# Antibody Fv against cytochrome c from *Ottowia* sp.

## The starting design and how it sits

The target is cytochrome c from *Ottowia* sp., a member of a family of heme proteins that carry electrons. The sequence used here may be one domain of it.

Target sequence: MSARRIRVAHGALWLAAATACAGALAQEPDFAAPGKKLFVEGVPGQVNCALCHVLEHAGSQGPVGPNLNELGPDEERVRKAVRNGIGPMPAFSWLSDDQVTLLARYVAWASKPR

The binder is an antibody Fv, a heavy-chain variable domain (H:) paired with a light-chain variable domain (L:). Binder residues carry those prefixes, and residues without one belong to the target. Numbering runs sequentially along each chain.

Starting design: VH: DVQLQESGPSLVKPSQTLSLTCSVTGDSIERGVWSWIRKFPGNRLEYMGFVLLLNIKDYNPSLKSRISITRDTSKNQYYLDLNSVTTEDTATYYCANGYLDYWGQGTLVTVSA VL: DIVLTQSPATLSVTPGNSVSLSCRASQSVYSSLHWYQQKSHESPRLLIKYASRLESGIPSRFSGSGSGTDFTLSINSVETEDFGMYFCQQSHDQPHTFGGGTKLEIK

Co-folded model of the target and the binder:
């Protein structure tokens, strides 16, 4: 929202503050870019998350797993699912602990509203 | 452009195994999700299941004791095997990708004595 | 299983008029509801994905709306090539399921 034009008559001063409400993608946490990359690309030769899941921040539309924006999992839920698998989702045993933590933080953050 | 084509027998006897092939051109099946769907007489559609890399698969519970979906990336093909068929398995069978935006032409399979 | 109930079963329309087709889910599928057209002797064709997103190459006279349990496919100014079967499909929960279909036919 732009600042209002200010007119002064008889010494009255009006100040209007401009509030930029453009849909700013506010500063993302440090894990967002690498988390998105891992989510979308995975590790060469292995399945990635985007193949099966919708996650709007990642731009993924995977059609066969739960929509992660609807599910809204916390970090612990993501970590357990990635490490152990759940139903038709396999354990991602090829990922390091740091990669699992990265995915857990990213998915928990990205799946929330906004 | 991705194209899918079903092939296999049009007539199968009760108690036999129905086996169909989907041949995919225009893309590798290696990284995709690949599905089978069938349409019964009377226009009822049923999602049968899917397969993707690392032998990841899931089947409609109504079929899971009888169904197997497998793939052969060297031939760029994936397959449907449905065991112990009955006349109620008479349907048009479609292969499709995971998004269900690319479908084969469909193949009618009749199960009758 | 999530049951999708389509109504009406048959809809007769004169070309040029507009129609709406209903799909009701037995429980919320959020926006994971998709619409397909199937003409005689053809494969299903995706029209609308995720309730309201028009698939590339589909005429703009098609539109979708709804979320949760109630969804509508609208065809503005029906053309002769639009006659055929219309199906909704949910991808929210396994197994994925389809509605019973609506037949759109010439009046």
């Amino acid at each position: 929202m732009s600042a209002r034009r200010i007119r002064v008559a008889h010494g009255a001063l009006w100040l209007a503050a401009a509030t930029a409400c453009a849909g700013a993608l506010a500063q993302e946490p440090d894990f967002a870019a690498p988390g998105k990359k891992l989510f979308v690309e995975g590790v060469p030769g292995q399945v990635n998350c985007a193949l099966c899941h919708v996650l709007e921040h990642a731009g993924s539309q995977g059609p066969v797993g739960p929509n992660l924006n609807e599910l809204g999992p916390d970090e612990e839920r993501v970590r357990k699912a990635v490490r152990n698998g759940i139903g038709p989702m396999p354990a991602f045993s090829w990922l390091s602990d740091d990669q699992v933590t990265l995915l857990a933080r990213y998915v928990a953050w990205a799946s929330k509203p906004r | 452009d991705v194209q899918l084509q079903e092939s296999g027998p049009s007539l199968v006897k009760p108690s036999q195994t129905l086996s169909l092939t989907c041949s995919v051109t225009g893309d590798s099946i290696e990284r995709g999700v690949w599905s089978w769907i069938r349409k019964f007489p009377g226009n009822r559609l049923e999602y049968m299941g899917f397969v993707l890399l690392l032998n990841i698969k899931d089947y409609n519970p109504s079929l899971k004791s009888r169904i197997s979906i497998t793939r052969d990336t060297s031939k760029n093909q994936y397959y449907l095997d449905l065991n112990s068929v009955t006349t109620e398995d008479t349907a048009t069978y479609y292969c499709a990708n995971g998004y269900l935006d690319y479908w084969g032409q469909g193949t009618l399979v009749t199960v009758s004595a | 299983d999530i049951v999708l109930t389509q109504s009406p079963a048959t809809l007769s329309v004169t070309p040029g008029n507009s129609v709406s087709l209903s799909c009701r889910a037995s429980q919320s599928v959020y926006s994971s509801l998709h619409w397909y057209q199937q003409k005689s002797h053809e494969s299903p064709r995706l029209l609308i994905k995720y309730a309201s997103r028009l698939e590339s190459g589909i005429p703009s006279r098609f539109s979708g709306s709804g979320s949760g349990t109630d969804f509508t496919l609208s065809i503005n100014s029906v053309e002769t090539e639009d006659f055929g079967m219309y199906f909704c499909q949910q991808s929210h929960d396994q197994p994925h399921t389809f509605g019973g279909g609506t037949k759109l036919e010439i009046k």

The structures and binding effects described on this page were all computed; none was measured.

In the starting model, the heavy chain covered most of the site. H:Val33 in CDR-H1 lay against target Leu51 and Val64. CDR-H2 supplied a largely greasy surface: H:Phe50 met Val64, H:Leu52 met Leu51, H:Leu53 covered Gln46 and Val47, H:Leu54 reached Val47 and Trp94, and H:Ile56 sat on Val47 and Pro90. H:Asp58 rested against Pro88, and H:Tyr99 in CDR-H3 covered Gln61 and Pro63.

The light chain held the other side. L:Tyr30 lay along target Glu70, to which L:His92 also hydrogen-bonded. L:Tyr50 touched Val54 and hydrogen-bonded to the backbone of Gln61. L:Gln94 hydrogen-bonded to the backbone of Val64, and L:His96 lay against that same valine.

## H:G98A

This mutation added a single methyl group in CDR-H3, next to H:Tyr99. The original H:Gly98 made only slight contact with target Pro63.

Predicted affinity was lower, so the starting design remained the working design. The model did not settle on a reliable placement for H:Ala98, so its contacts cannot be described. One possible reading is that this spot has little room for even a small side chain.

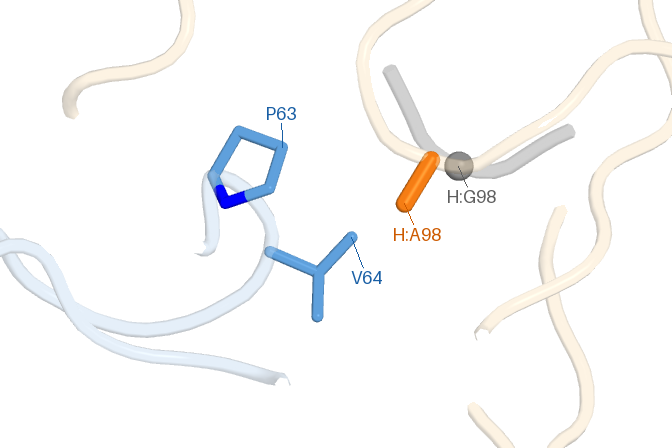
Close-up of H:G98A near target Pro63 and Val64, with the old side chain in gray, the new one in orange and the target residues in blue. Only one of the repeated predictions is pictured each time, with dashes for its possible hydrogen bonds; a bond that most other predictions lack is treated as absent in the text.

## H:F50R + H:L53F

Both mutations fell in CDR-H2. H:Phe50 had been resting on target Val64, and H:Leu53 on Gln46 and Val47. One change swapped an aromatic ring for a positive charge; the other swapped a branched aliphatic side chain for a ring.

The modelled interface deteriorated badly, and the working design was unchanged. No dependable arrangement emerged for either new residue. A charged arginine in place of a ring beside a valine is a plausible cause, but the paired test cannot separate it from the change at H:53.

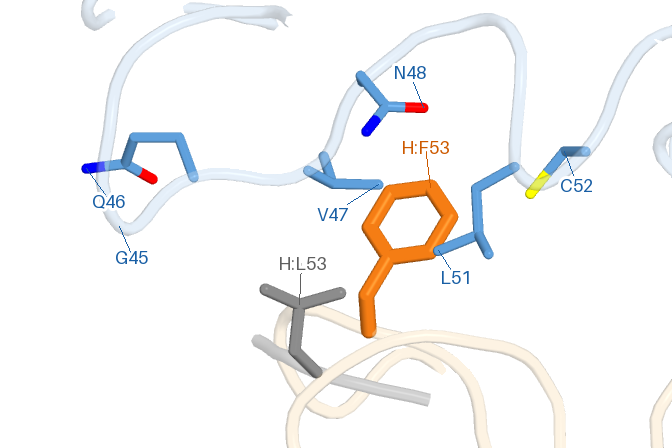
Close-up of H:L53F, with the variant laid onto the earlier design's pose, near target Gly45, Gln46, Val47, Asn48, Leu51 and Cys52.

## H:G32Y + H:F50Y

H:Gly32, in CDR-H1, only grazed target Leu51, while H:Phe50 lay on Val64. The first mutation introduced a large aromatic side chain where there had been none. The second kept the ring at H:50 and added a hydroxyl.

This design came out with lower predicted affinity, and the starting design was kept. Neither tyrosine could be placed with confidence. The added bulk at H:32 or the added polarity beside Val64 might be to blame; the contacts do not say which.

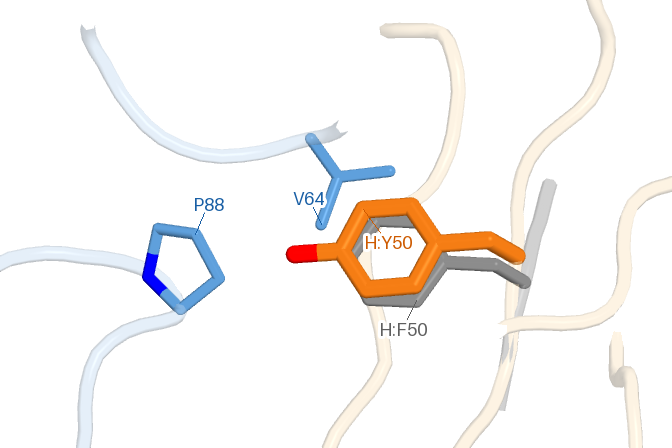
Close-up of H:F50Y near target Val64 and Pro88.

## H:R31Y + H:D58S

H:Arg31 in CDR-H1 made light contact with target Gly45, Gln46 and Leu51. H:Asp58, toward the far end of CDR-H2, rested against Pro88. The mutations replaced a long, positively charged side chain with an aromatic one, and an acidic side chain with a smaller, neutral one.

Predicted affinity was much lower, and the working design stood. The new contacts were not resolved reliably. Serine is shorter than aspartate and may have given up some of the cover over Pro88, though the tyrosine could equally have done the damage.

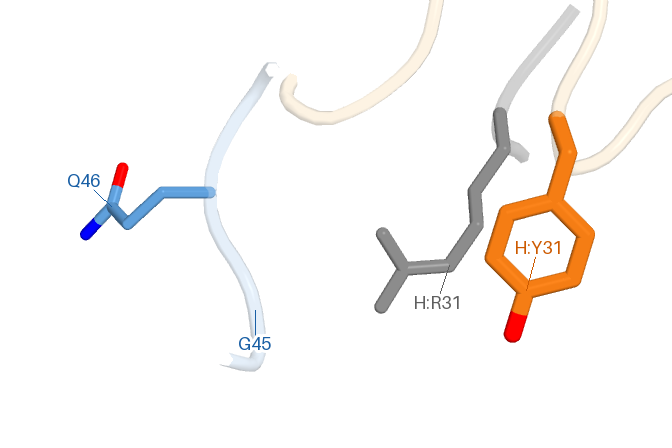
Close-up of H:R31Y, from the design that also carried H:D58S, near target Gly45 and Gln46.

## H:R31Y + L:Y30N

The same tyrosine at H:31 was now paired with a light-chain mutation. H:Arg31 again started from its light contacts with target Gly45, Gln46 and Leu51. L:Tyr30, in CDR-L1, lay along Glu70, and asparagine offered a much smaller, polar side chain in its place.

The modelled interface deteriorated, so the working design did not change. Neither new residue had a trustworthy position in the model. Losing the broad tyrosine surface beside Glu70 is one likely contributor, but H:R31Y may have contributed as well.

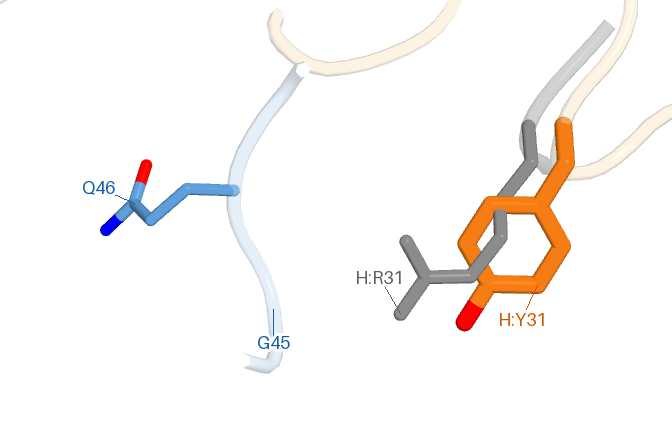
Close-up of H:R31Y, from the design that also carried L:Y30N, near target Gly45 and Gln46.

## H:G98V + H:Y99K

These neighbors sit in CDR-H3. H:Gly98 made slight contact with target Pro63, while H:Tyr99 covered both Gln61 and Pro63. Valine brought a branched side chain to the glycine position, and lysine exchanged the aromatic ring for a flexible positive charge.

The prediction was much lower affinity, and the starting design was retained. The altered loop had no reliable modelled placement. Lysine lacks the ring that had covered Pro63, which may explain part of the loss; bulk at H:98 may explain the rest.

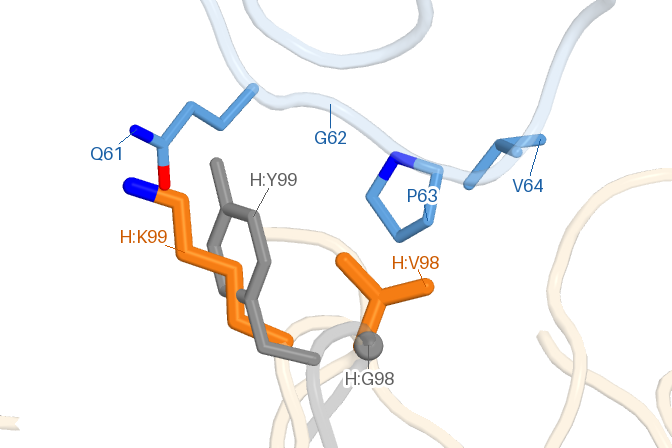
Close-up of H:G98V + H:Y99K near target Gln61, Gly62, Pro63 and Val64.

## L:V29I

L:Val29, in CDR-L1 beside L:Tyr30, brushed target Glu70. Isoleucine kept the side chain greasy and branched while making it slightly larger.

Predicted affinity was essentially unchanged, and the mutation was not carried forward. L:Ile29 still only brushed Glu70, although L:Ser32 gained a hydrogen bond to that residue in the model. A little more nonpolar bulk beside an acidic side chain probably offers little, and the extra hydrogen bond did not register as a gain.

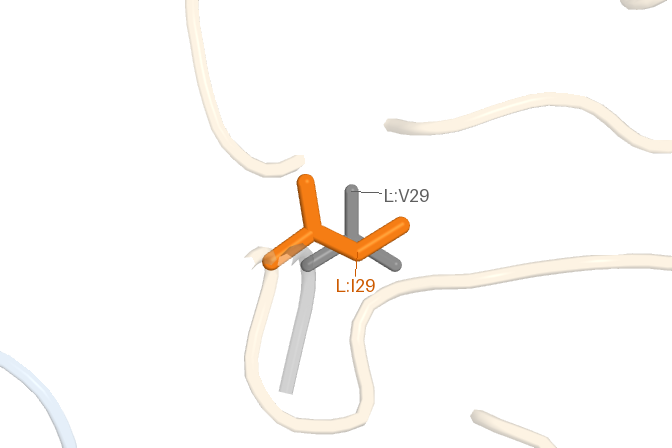
Close-up of L:V29I, with no target residue close enough to be drawn.

## L:Y30K

Here L:Tyr30 was changed alone. It had been lying along target Glu70, and lysine placed a positive charge near that acidic residue.

Despite the apparent charge match, predicted affinity was lower, and the starting design continued as the working design. The model gave no dependable contacts for L:Lys30. The likeliest inference is that the aromatic surface was worth more here than the opposite charge.

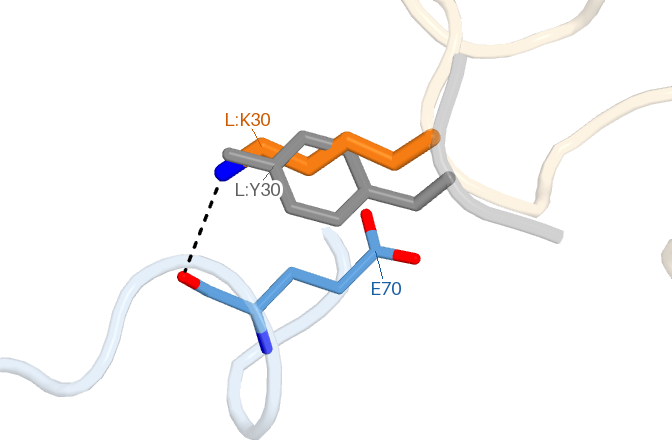
Close-up of L:Y30K near target Glu70.

## H:F50W + H:L54N

H:Phe50 rested on target Val64, and H:Leu54 reached Val47 and Trp94. Tryptophan enlarged the aromatic surface at the first position, while asparagine replaced a greasy side chain with a polar one at the second.

The modelled interface improved, and this became the working design. H:Trp50 covered Val64 and also reached Pro88, whereas H:Asn54 had no steady contact with the target. H:Val33 lost its contact with Leu51, and L:Tyr50 lost its contact with Val54. The wider aromatic surface is a reasonable source of the gain, but the pair was never split.

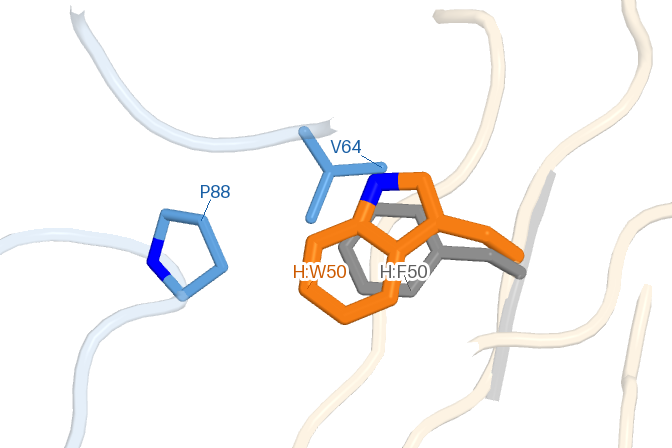
Close-up of H:F50W near target Val64 and Pro88.

## H:V33I + H:G98I

In the new working design, H:Val33 lay against target Val64, and H:Gly98 still made slight contact with Pro63. Both mutations added branched, nonpolar bulk.

Predicted affinity was lower, and the working design kept its valine and glycine. H:Ile33 moved its contact to Leu51, while H:Ile98 lay on Pro63 and Val64. L:His96 exchanged its contact with Val64 for contact and a backbone hydrogen bond at Pro63. More contact did not mean a better prediction; the added bulk may have disturbed an arrangement that already fitted.

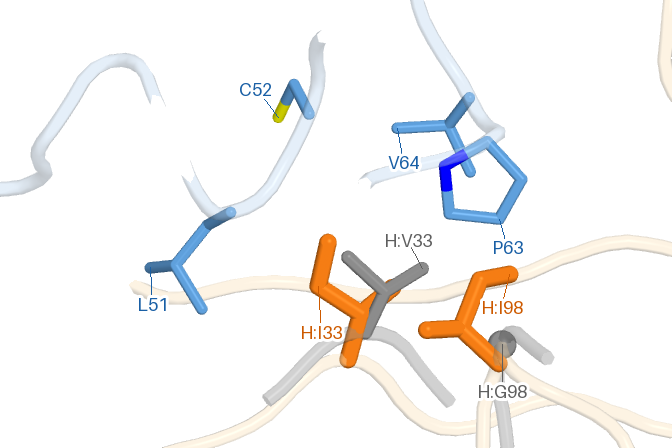
Close-up of H:V33I + H:G98I near target Leu51, Cys52, Pro63 and Val64.

## H:D58W + L:H96W

H:Asp58 rested on target Pro88, and L:His96 lay against Val64. Each was replaced by tryptophan, putting a large aromatic side chain on each chain.

The modelled interface deteriorated sharply, so neither mutation was kept. The binder took up a different pose, in which H:Trp58 had no steady target contact and L:Trp96 sat on Gly87 and Pro88. Two such bulky side chains probably could not be accommodated in the original arrangement.

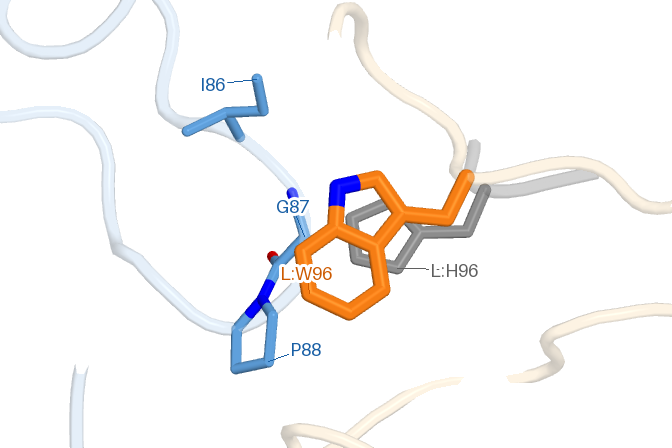
Close-up of L:H96W near target Ile86, Gly87 and Pro88, with the old binder laid onto the new pose.

## H:L53M

H:Leu53 had touched target Gln46 and Val47 in the starting model but had no steady contact in the current working design. Methionine kept the position nonpolar with a longer, unbranched side chain.

This single mutation gave higher predicted affinity and was carried forward. H:Met53 covered Gln46 and Val47. Elsewhere, H:Asn54 gained a hydrogen bond to the backbone of Val47, and H:Tyr99 gained one to the backbone of Gln61. Methionine's flexibility may have helped it follow this part of the surface.

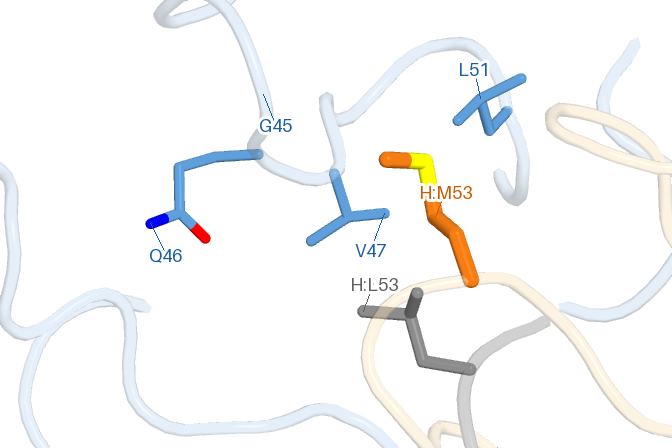
Close-up of H:L53M near target Gly45, Gln46, Val47 and Leu51.

## H:N54I + H:Y99F

H:Asn54 now hydrogen-bonded to the backbone of target Val47. H:Tyr99 did the same with Gln61 while also covering Gln61 and Pro63. Isoleucine and phenylalanine kept or added nonpolar surface but removed the polar groups.

Predicted affinity was lower, and the working design stayed as it was. H:Ile54 lay against Val47 and Trp94, and H:Phe99 still covered Gln61 and Pro63, but both hydrogen bonds were gone. Their loss is the likely reason, though the share due to each is unknown.

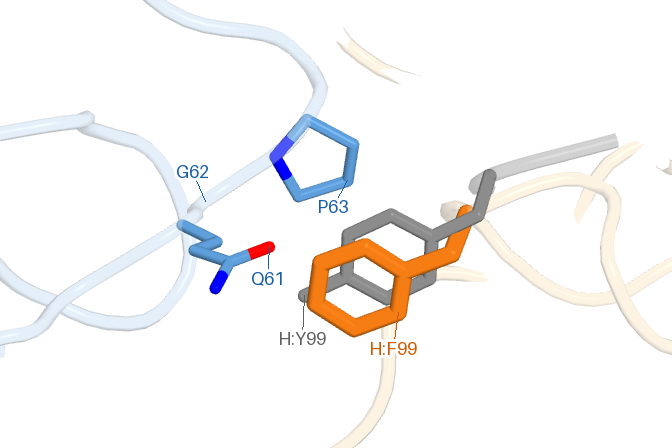
Close-up of H:Y99F near target Gln61, Gly62 and Pro63.

## H:D58E + L:Y30K

H:Asp58 rested on target Pro88, and L:Tyr30 lay along Glu70. Glutamate kept the negative charge on a longer side chain; lysine again replaced the light-chain ring.

The prediction was far lower affinity, and the working design was retained. H:Glu58 still met Pro88, and L:Lys30 both touched Glu70 and hydrogen-bonded to its backbone. H:Asn54, however, lost its hydrogen bond to Val47. That loss may matter, but the contacts alone do not account for so large a drop.

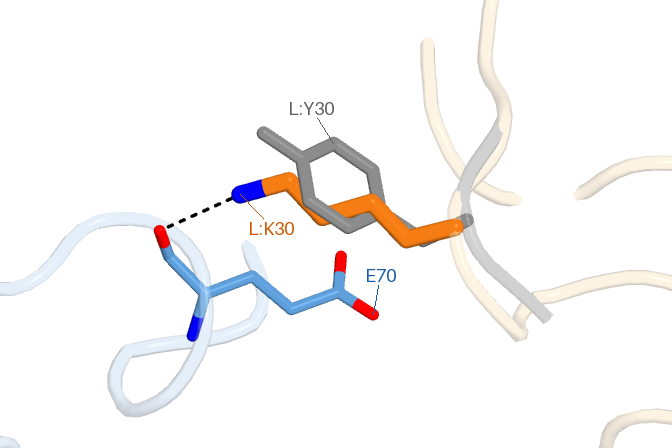
Close-up of L:Y30K near target Glu70.

## H:Y99H + L:Q94L

H:Tyr99 hydrogen-bonded to the backbone of target Gln61 and covered Gln61 and Pro63. L:Gln94 hydrogen-bonded to the backbone of Val64. Histidine offered a smaller ring that could still hydrogen-bond, while leucine gave up that ability.

The modelled interface improved, and both mutations entered the working design. H:His99 kept the hydrogen bond to Gln61 and its contact with Pro63. L:Leu94 only skimmed Val64 and Pro88. A compact polar ring may suit the Gln61 and Pro63 area, but the pair does not reveal which mutation produced the gain.

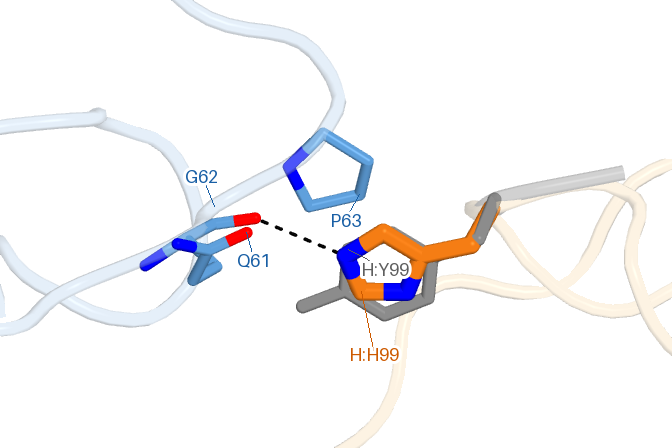
Close-up of H:Y99H near target Gln61, Gly62 and Pro63.

## H:I56N

H:Ile56, in CDR-H2, lay against target Val47 and Pro90. Asparagine made this side chain smaller and polar.

Predicted affinity was lower, and the working design kept its isoleucine. H:Asn56 made only faint contact with Val47 and Pro90, and L:His92 lost its hydrogen bond to Glu70. A nonpolar side chain probably suits the valine and proline better.

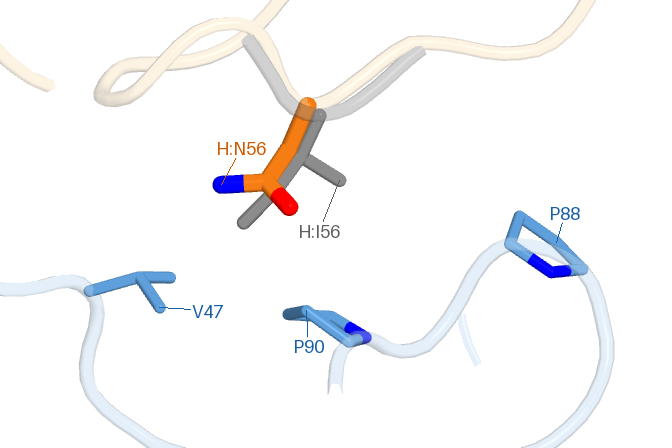
Close-up of H:I56N near target Val47, Pro88 and Pro90.

## The final design

The best design overall was the one formed by H:Y99H + L:Q94L on top of the earlier gains. Relative to the start, it carried H:F50W, H:L53M, H:L54N, H:Y99H and L:Q94L, and its predicted affinity was far higher.

Final design: VH: DVQLQESGPSLVKPSQTLSLTCSVTGDSIERGVWSWIRKFPGNRLEYMGWVLMNNIKDYNPSLKSRISITRDTSKNQYYLDLNSVTTEDTATYYCANGHLDYWGQGTLVTVSA VL: DIVLTQSPATLSVTPGNSVSLSCRASQSVYSSLHWYQQKSHESPRLLIKYASRLESGIPSRFSGSGSGTDFTLSINSVETEDFGMYFCQQSHDLPHTFGGGTKLEIK

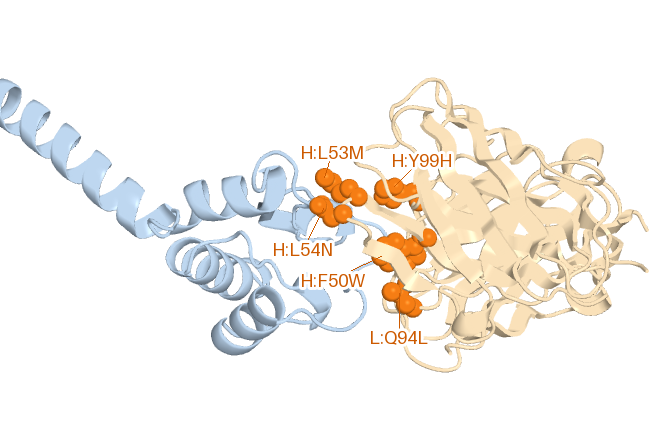
The whole final complex, with the target in pale blue, the binder in pale orange and the side chains that differ from the start as orange spheres.

## What this target wants from a binder

The predictions favor a nonpolar CDR-H2 surface with a well-placed polar contact. Tryptophan at H:50 covers target Val64 and Pro88, although its gain came together with H:L54N. Methionine at H:53 has the clearest support, having been tested alone; it covers Gln46 and Val47. Isoleucine at H:56 is also supported by a single mutation and belongs against Val47 and Pro90. H:Leu52, never varied, lies on Leu51.

Asparagine at H:54 hydrogen-bonds to Gln46 and the backbone of Val47 in the final model. At H:99, the predictions favor a ring that can hydrogen-bond to the backbone of Gln61 while resting on Pro63. Histidine did so in the best design, but its benefit was not separated from that of L:Q94L.

On the light chain, L:Tyr30 is best left as an aromatic surface beside Glu70, since lysine alone lowered predicted affinity. L:His92 hydrogen-bonds to the same glutamate, and L:His96 lies against Val64.

The predictions advise against adding side-chain bulk at H:98, where alanine alone was unfavorable and larger replacements fared no better in pairs. Keeping H:Asp58 against Pro88 is prudent, as is keeping H:Arg31, which lies on Leu51 in the final model, and H:Val33, which lies on Pro63 and Val64. Those three positions were changed only in combination, so the case for each remains tentative.